The starting design is a nanobody that uses all three of its CDR loops to grip a largely helical surface of the plasmid mobilization relaxosome protein MobC, from Bacteroidales.

Target sequence: MTLTKRISKHGRKPKPEWQRLRNEIKLHLDDGNYAVVKDMAREAGLSLNKFITRAVMGATIRKALTEEEYSMVRSLQGIANNLNQLARCANGMGFDTVASKVDSLLTTTLGLLSKFRM

Starting nanobody: QVQLVESGGGLVQAGDSLRLSCAASGRTSLNLALGWFRQAPGKERERVASIQVVDGITDYADSVKGRFTISRDNAKRTLYLQMNTLKPEDTAVYYCAAFDVSFDYYWGQGTQVTVSS

The predicted pose of the binder on its target:
Amino acid sequence: MTLTKRISKHGRKPKPEWQRLRNEIKLHLDDGNYAVVKDMAREAGLSLNKFITRAVMGATIRKALTEEEYSMVRSLQGIANNLNQLARCANGMGFDTVASKVDSLLTTTLGLLSKFRM
Amino acid sequence: QVQLVESGGGLVQAGDSLRLSCAASGRTSLNLALGWFRQAPGKERERVASIQVVDGITDYADSVKGRFTISRDNAKRTLYLQMNTLKPEDTAVYYCAAFDVSFDYYWGQGTQVTVSS
């Protein structure tokens, strides 16, 4: 019994259902990046597909800010500058309660900005 | 913008302590973090210690943990670095830095610390 495998002339035996590779992803790379990725795969002793799969499955990726998040950061920066100007004005006029409330808002705004470090 | 002036550097022997001061003036109400960096000859500038302005969280380089302490006095607008148990490898120019709401760093001119064996 060894009928083995026509498949080995054309490919591998089918894997169990849960291990079948059914999904395809297309990547478009410029020529320079393509050469780099090919060289990295070759140095690792892996096919390009296997190299990319391992790199993606092993990667730790920090979440980049979206365009909406960048817009929010710019708005918070503007708010912080405006609150600082209001605090200076309130302090200069002796409006202690207003100055205290503005300082509290400024502190909150600075705290939010601190979470968006690049 | 913010101006930063360091002081307190000097020549000391291994095992000694020094306290660095950084006086801040100008626009200090929009800083997000303050810190100390150092640069030894022929090396890149490295972070030594930092403190977040809003919540006071501090962070230290591994090489100085347990020996250096960052602190600040808001009334005097002054940042401090207490450096204990100094070693020759702590020899560097020490810079005060501020990181503001525009995500920009501002630097002082630096103060030399030299630790002899």
């Amino acid at each position: 019994m060894t009928l083995t495998k026509r498949i080995s002339k054309h490919g591998r035996k089918p894997k169990p259902e849960w291990q079948r590779l059914r999904n395809e992803i297309k990547l478009h790379l410029d020529d320079g990046n393509y050469a780099v990725v090919k060289d990295m795969a070759r140095e690792a002793g892996l096919s390009l597909n296997k190299f990319i799969t391992r790199a993606v499955m092993g990667a730790t990726i920090r979440k980049a800010l979206t365009e909406e998040e960048y817009s929010m950061v710019r708005s918070l920066q503007g708010i912080a500058n405006n609150l600082n100007q209001l605090a200076r004005c309130a302090n200069g006029m002796g409006f202690d309660t207003v100055a205290s409330k503005v300082d509290s808002l400024l502190t909150t705004t600075l705290g939010l900005l601190s979470k968006f470090r690049m | 913008q913010v101006q930063l002036v360091e002081s307190g550097g000097g020549l000391v022997q291994a095992g000694d302590s020094l306290r660095l001061s950084c006086a801040a003036s100008g626009r200090t109400s929009l800083n997000l973090a303050l810190g100390w960096f150092r640069q030894a000859p022929g090396k890149e500038r490295e972070r030594v210690a930092s403190i977040q302005v809003v919540d006071g969280i501090t962070d230290y380089a591994d090489s100085v943990k347990g020996r250096f302490t960052i602190s600040r006095d808001n009334a005097k607008r002054t940042l401090y670095l207490q450096m204990n148990t100094l070693k020759p490898e702590d020899t560097a120019v020490y810079y005060c830095a501020a990181f503001d709401v525009s995500f920009d760093y501002y630097w002082g001119q630096g103060t030399q610390v030299t630790v002899s064996s």

Numbering runs sequentially along each chain, not by an antibody scheme. In CDR1, Ser29 hydrogen-bonds to target Asn84, Leu30 rests on target Ala80 and Asn84, and Leu32 meets target Leu110 and Leu113. Val54 in CDR2 covers target Thr107, Leu110 and Gly111. In CDR3, Phe99 lies against target Arg117, Val101 touches target Leu113 and makes a backbone hydrogen bond to target Gln77, and Phe103 contacts target Val73, Leu113 and Phe116.

Every structure and effect on binding here comes from computation, not experiment. Each variant carries substitutions in the nanobody and is compared with the reference, the best design up to that point.

## Positions 27, 29 and 54

What does Arg27→Gln/Ser29→Phe/Val54→Asn do? It is predicted to diminish binding, and no reliable pose emerges. Phenylalanine cannot make serine's hydrogen bond to target Asn84, and asparagine brings a polar group to the patch around target Leu110. Either could matter, while Arg27 only grazed target Asn81.

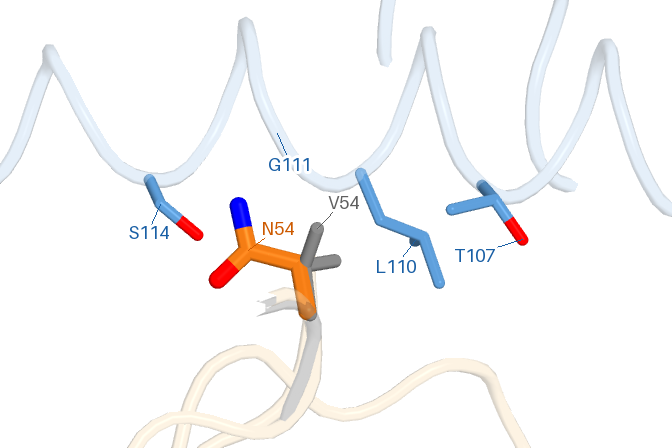
Val54→Asn overlaid on the earlier pose near target Thr107, Leu110 and Gly111, with the old side chain gray, the new one orange and target residues blue. The close-ups each come from a single predicted structure, whose polar contacts are dashed; the text goes by what most predictions agree on, which may be fewer bonds.

## Positions 52, 99 and 101

How does Gln52→Lys/Phe99→Glu/Val101→Ile fare? The trio is predicted to boost binding and becomes the reference. Glu99 still lies against target Arg117 but adds a salt bridge, and Ile101 adds packing on target Gln77. Leu32 also reaches Arg117. These gains presumably outweigh placing positive Lys52 near that arginine, though no single substitution can be credited.

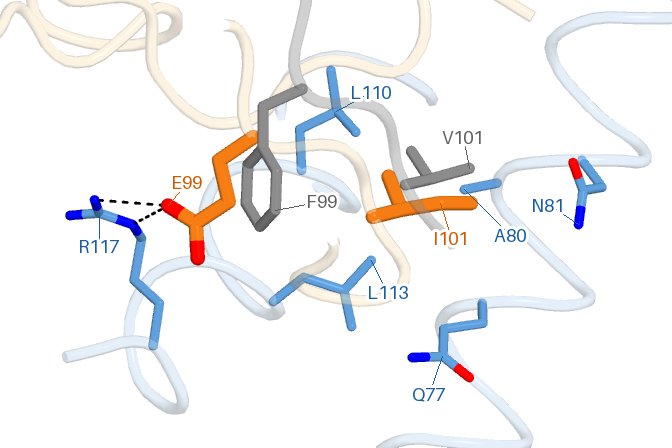
Val101→Ile and Phe99→Glu with target Gln77, Leu113 and Arg117.

## Position 30

What follows from Leu30→Gly? Predicted binding diminishes. Leucine covered target Ala80 and Asn84, whereas glycine hardly touches the surface, and Ser29 loses its hydrogen bond. Arg27 gains a hydrogen bond to target Asn84 and a salt bridge to target Asp103, apparently too little to replace the lost packing.

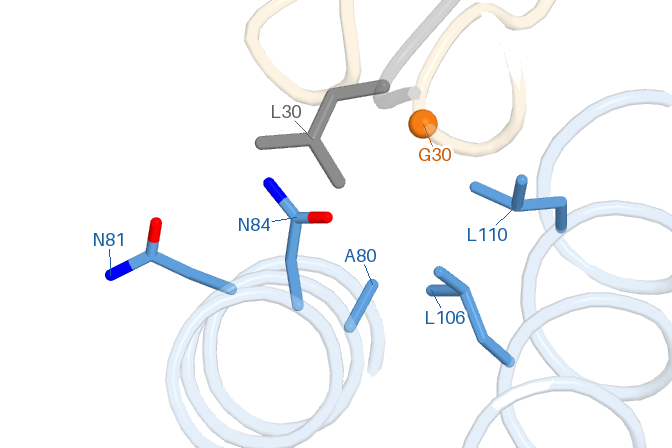
Leu30→Gly near target Ala80, Asn84 and Leu106.

## Position 52

Does the charge reversal Lys52→Glu matter? It is predicted to boost binding, and Glu52 is carried forward. A like-charge encounter with target Arg117 becomes a salt bridge, the likely source of the gain. Leu30 also reaches target Leu106, while Ser29's hydrogen bond drops out.

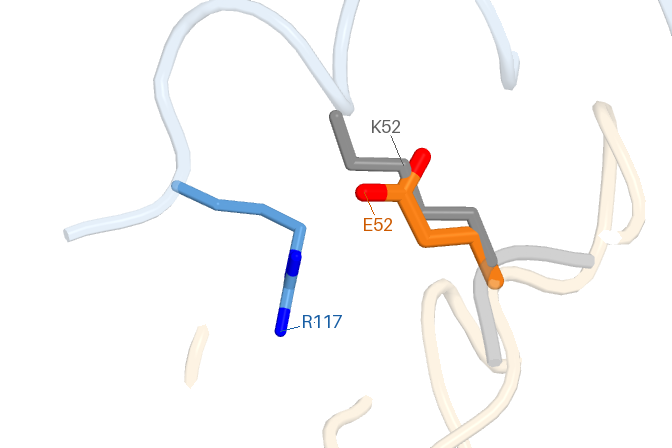
Lys52→Glu beside target Arg117.

## Positions 99 and 101

What about Glu99→Pro/Ile101→Leu? The pair is predicted to diminish binding sharply, leaving no trustworthy pose. Proline cannot form a salt bridge with target Arg117 and constrains the backbone, which may distort CDR3. Leucine's different branching could also alter the fit against target Gln77 and Leu113.

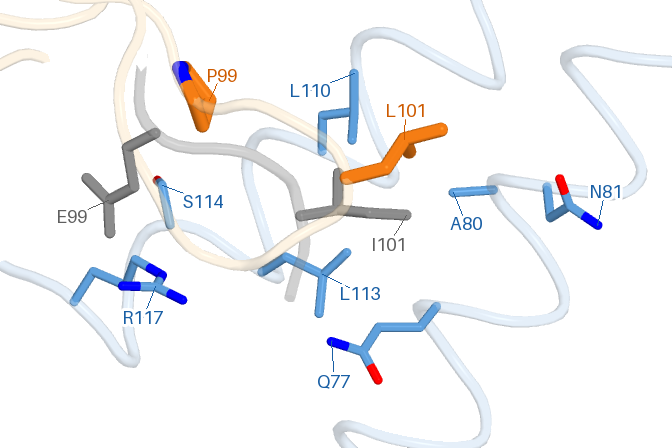
Ile101→Leu and Glu99→Pro with target Gln77, Leu113 and Arg117.

## Position 32

How does the interface respond to Leu32→Trp? Predicted binding is greatly diminished, and the nanobody cannot be placed with confidence. Leucine sat against target Leu110, Leu113 and Arg117. Tryptophan is also hydrophobic, so its bulk is the more plausible problem.

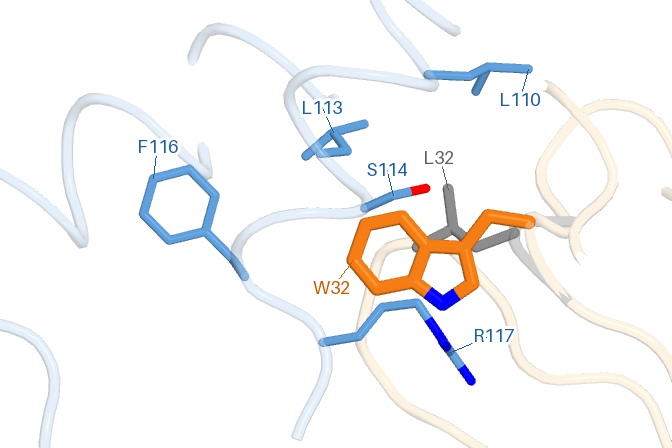
Leu32→Trp overlaid on the earlier pose near target Leu110, Leu113 and Arg117.

## Positions 30, 54 and 99

Where does Leu30→Thr/Val54→Ser/Glu99→Tyr lead? It is predicted to diminish binding severely, with no dependable pose. The hydrophobic side chains covering target Leu106 and Leu110 become smaller and more polar, and one acidic partner of target Arg117 disappears. Any of these could contribute.

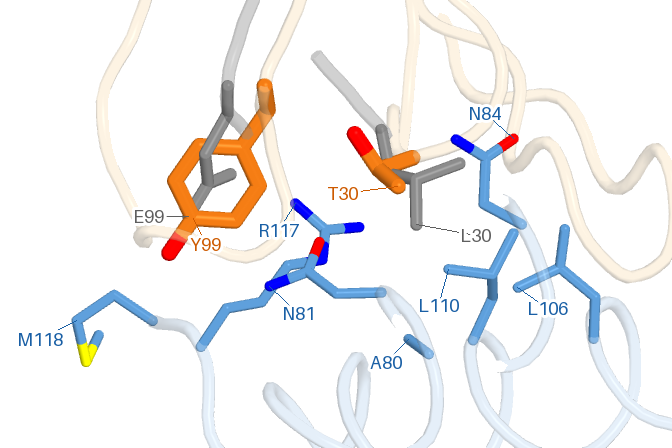
Leu30→Thr and Glu99→Tyr with target Ala80, Asn84, Leu106 and Arg117.

## Positions 52 and 101

What is the effect of Glu52→Arg/Ile101→Met? Binding is predicted to diminish. Arg52 gives up the salt bridge and only brushes target Arg117, consistent with a preference for acid here. Met101 keeps its hold on target Gln77 but trades Leu113 for Asn81, a change whose own effect is unknown.

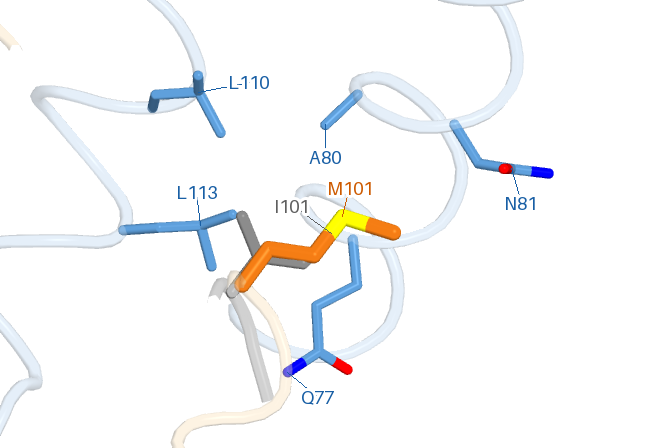
Ile101→Met among target Gln77, Asn81 and Leu113.

## Positions 101 and 102

How does Ile101→Phe/Ser102→Asn compare? This variant is predicted to boost binding and takes over as the reference. Phe101 keeps the backbone hydrogen bond and lies on target Gln77 and Asn81, leaving Leu113; a flat ring may suit those amide side chains. Asn102, like serine, only skims Gln77. Ser29 regains its hydrogen bond, Ala33 meets target Arg117 and Val54 returns to target Thr107, so the benefit may be spread across the interface.

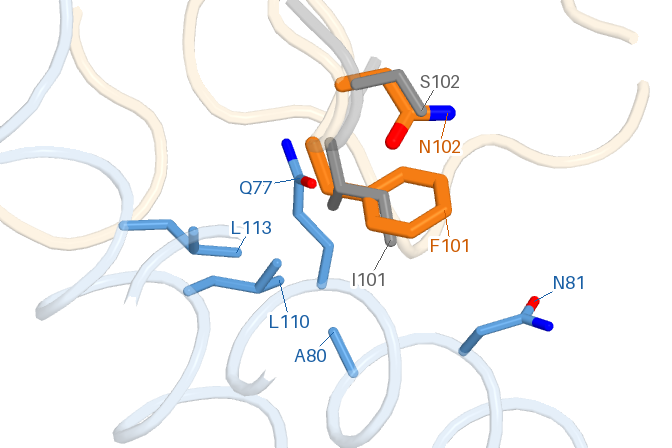
Ile101→Phe and Ser102→Asn with target Gln77, Asn81 and Leu113.

## Positions 31, 101 and 103

What happens with Asn31→Ser/Phe101→Tyr/Phe103→Asn? Predicted binding diminishes steeply, and the pose becomes uncertain. Phe103 covered target Val73, Phe116 and Arg117, which a small polar asparagine could hardly do. That makes it a suspect, although the other substitutions are not cleared.

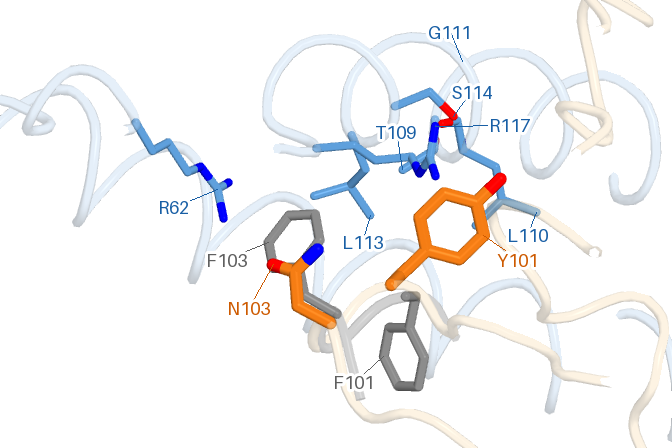
Phe101→Tyr and Phe103→Asn overlaid on the earlier pose, with target Leu110, Leu113 and Arg117.

## Position 31

Does Asn31→Tyr make a difference? It is predicted to diminish binding. Both side chains merely graze target Leu110, so the ring adds little. Phe101 gains target Ala80 and Ser29 loses its hydrogen bond, but these shifts do not clearly explain the result.

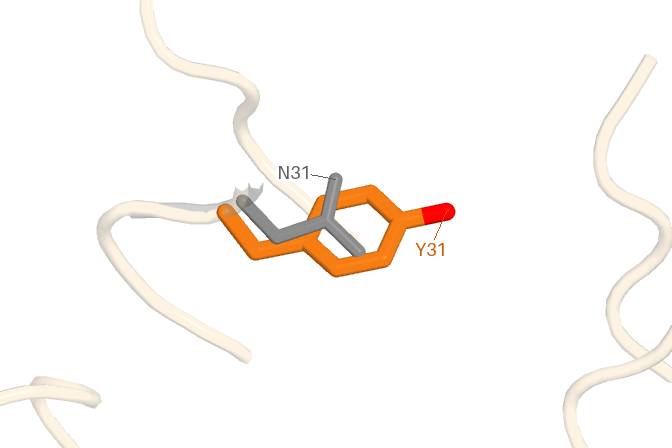
Asn31→Tyr, with no target residue close enough to be drawn.

## Positions 30, 99 and 103

What comes of Leu30→Phe/Glu99→Asp/Phe103→His? Together they are predicted to diminish binding greatly, and no convincing pose remains. Each looks conservative, yet phenylalanine may crowd target Ala80, the shorter aspartate may not reach target Arg117, and histidine is a more polar partner for target Val73 and Phe116.

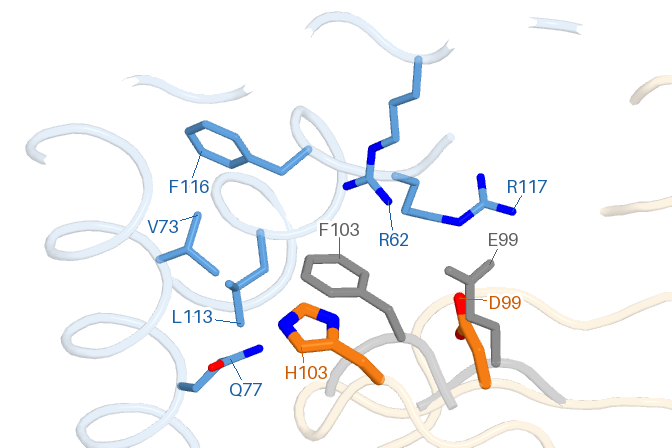
Phe103→His and Glu99→Asp overlaid on the earlier pose near target Val73, Phe116 and Arg117.

## Positions 32 and 99

How does Leu32→Tyr/Glu99→Leu turn out? Predicted binding is much diminished, with the nanobody's placement unresolved. Tyrosine may crowd target Leu110 and Leu113, as suspected for tryptophan, and Leu99 offers no charge to target Arg117.

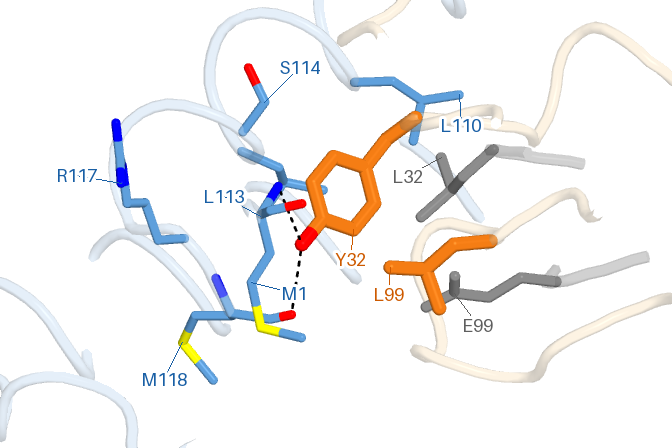
Leu32→Tyr and Glu99→Leu with target Leu110, Leu113 and Arg117.

## Positions 52, 99 and 101

What does Glu52→Gln/Glu99→Arg/Phe101→Val bring? It is predicted to diminish binding heavily. The pose shifts and both salt bridges to target Arg117 vanish: Gln52 just grazes target Ser114, and Arg99 hydrogen-bonds to the backbone of target Met118. Val101 keeps its backbone hydrogen bond but packs against target Leu113 instead of Gln77 and Asn81. Leu32 and Ala33 also leave Arg117, suggesting that the acids helped hold this region together.

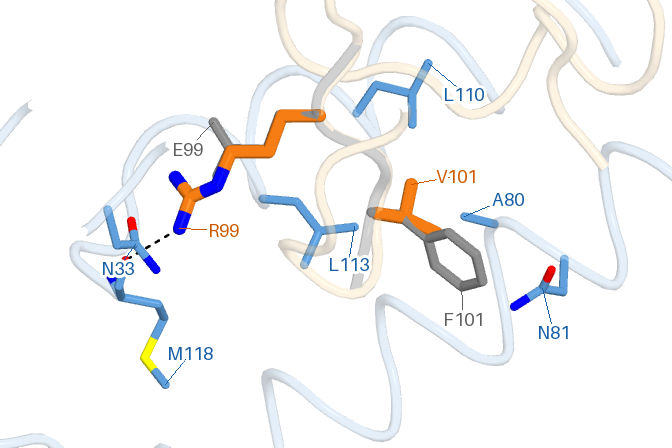
Phe101→Val and Glu99→Arg, with the old binder overlaid on the new pose, near target Asn81, Leu113 and Met118.

## Positions 27 and 103

What does Arg27→Asn/Phe103→Glu change? Binding is predicted to diminish sharply, and no pose is credible. Arg27 made only glancing contact, so the likelier cause is replacing a ring with a charge beside hydrophobic target Val73 and Phe116, even with Arg117 nearby.

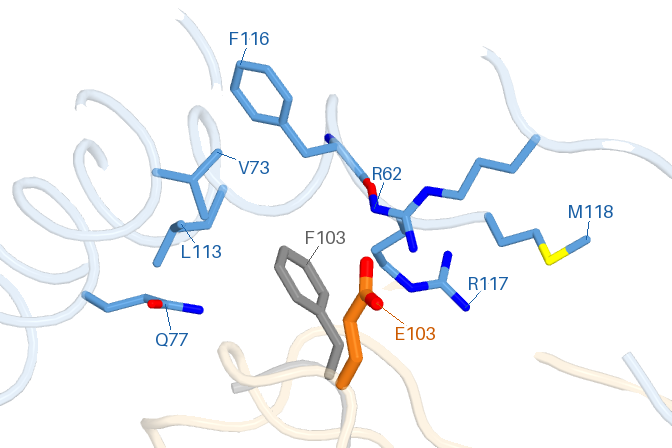
Phe103→Glu overlaid on the earlier pose near target Val73, Phe116 and Arg117.

## Positions 32, 33 and 101

And Leu32→Ile/Ala33→Lys/Phe101→Tyr? A large drop in binding is predicted. Ile32 keeps target Leu110 but loses Leu113 and Arg117, while Lys33 presses a positive charge against that arginine. Leu30 also leaves target Leu106. Tyr101 preserves phenylalanine's contacts, so the CDR1 substitutions seem more likely to be responsible.

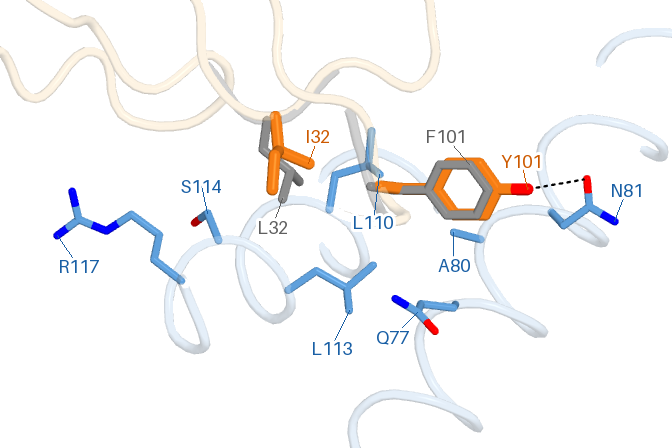
Phe101→Tyr and Leu32→Ile with target Gln77, Asn81, Leu110 and Leu113.

## Positions 32 and 101

How does Leu32→Lys/Phe101→Leu perform? It is predicted to diminish binding strongly, without a reliable pose. Lysine would put a positive charge among target Leu110, Leu113 and Arg117, probably a poor match for all three. Leu101 also removes the ring from target Gln77 and Asn81.

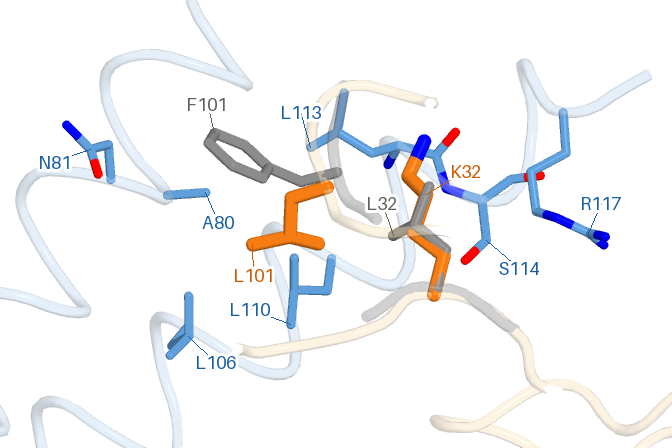
Phe101→Leu and Leu32→Lys overlaid on the earlier pose near target Asn81, Leu110, Leu113 and Arg117.

## What MobC asks of a binder

The best design carries Gln52→Glu/Phe99→Glu/Val101→Phe/Ser102→Asn relative to the start. Its predicted binding is far stronger, and its modelled interface is moderately confident.

Final nanobody: QVQLVESGGGLVQAGDSLRLSCAASGRTSLNLALGWFRQAPGKERERVASIEVVDGITDYADSVKGRFTISRDNAKRTLYLQMNTLKPEDTAVYYCAAEDFNFDYYWGQGTQVTVSS

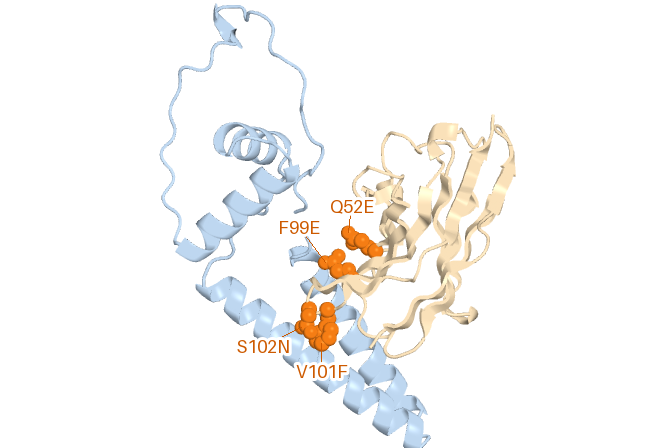
The whole final complex, with the target pale blue, the nanobody pale orange and side chains that differ from the start as orange spheres.

The predictions favor glutamates at binder positions 52 and 99, both paired with target Arg117, with a small Ala33 alongside. Only position 52 was tested alone. They also favor leucines at 30 and 32, the first over target Ala80, Asn84 and Leu106, the second against target Leu110, Leu113 and Arg117.

With support only from combined substitutions, the predictions favor Val54 on the target Leu110 patch, Phe103 against target Val73 and Phe116, and Phe101, accompanied by Asn102, on target Gln77 and Asn81. The backbone hydrogen bond from position 101 to Gln77 persists in every dependable pose, whereas Ser29's bond to target Asn84 comes and goes.

The changes to avoid, on these predictions, are positive charge near target Arg117, bulky rings at binder positions 31 and 32, and the loss of hydrophobic side chains at 30, 54 and 103.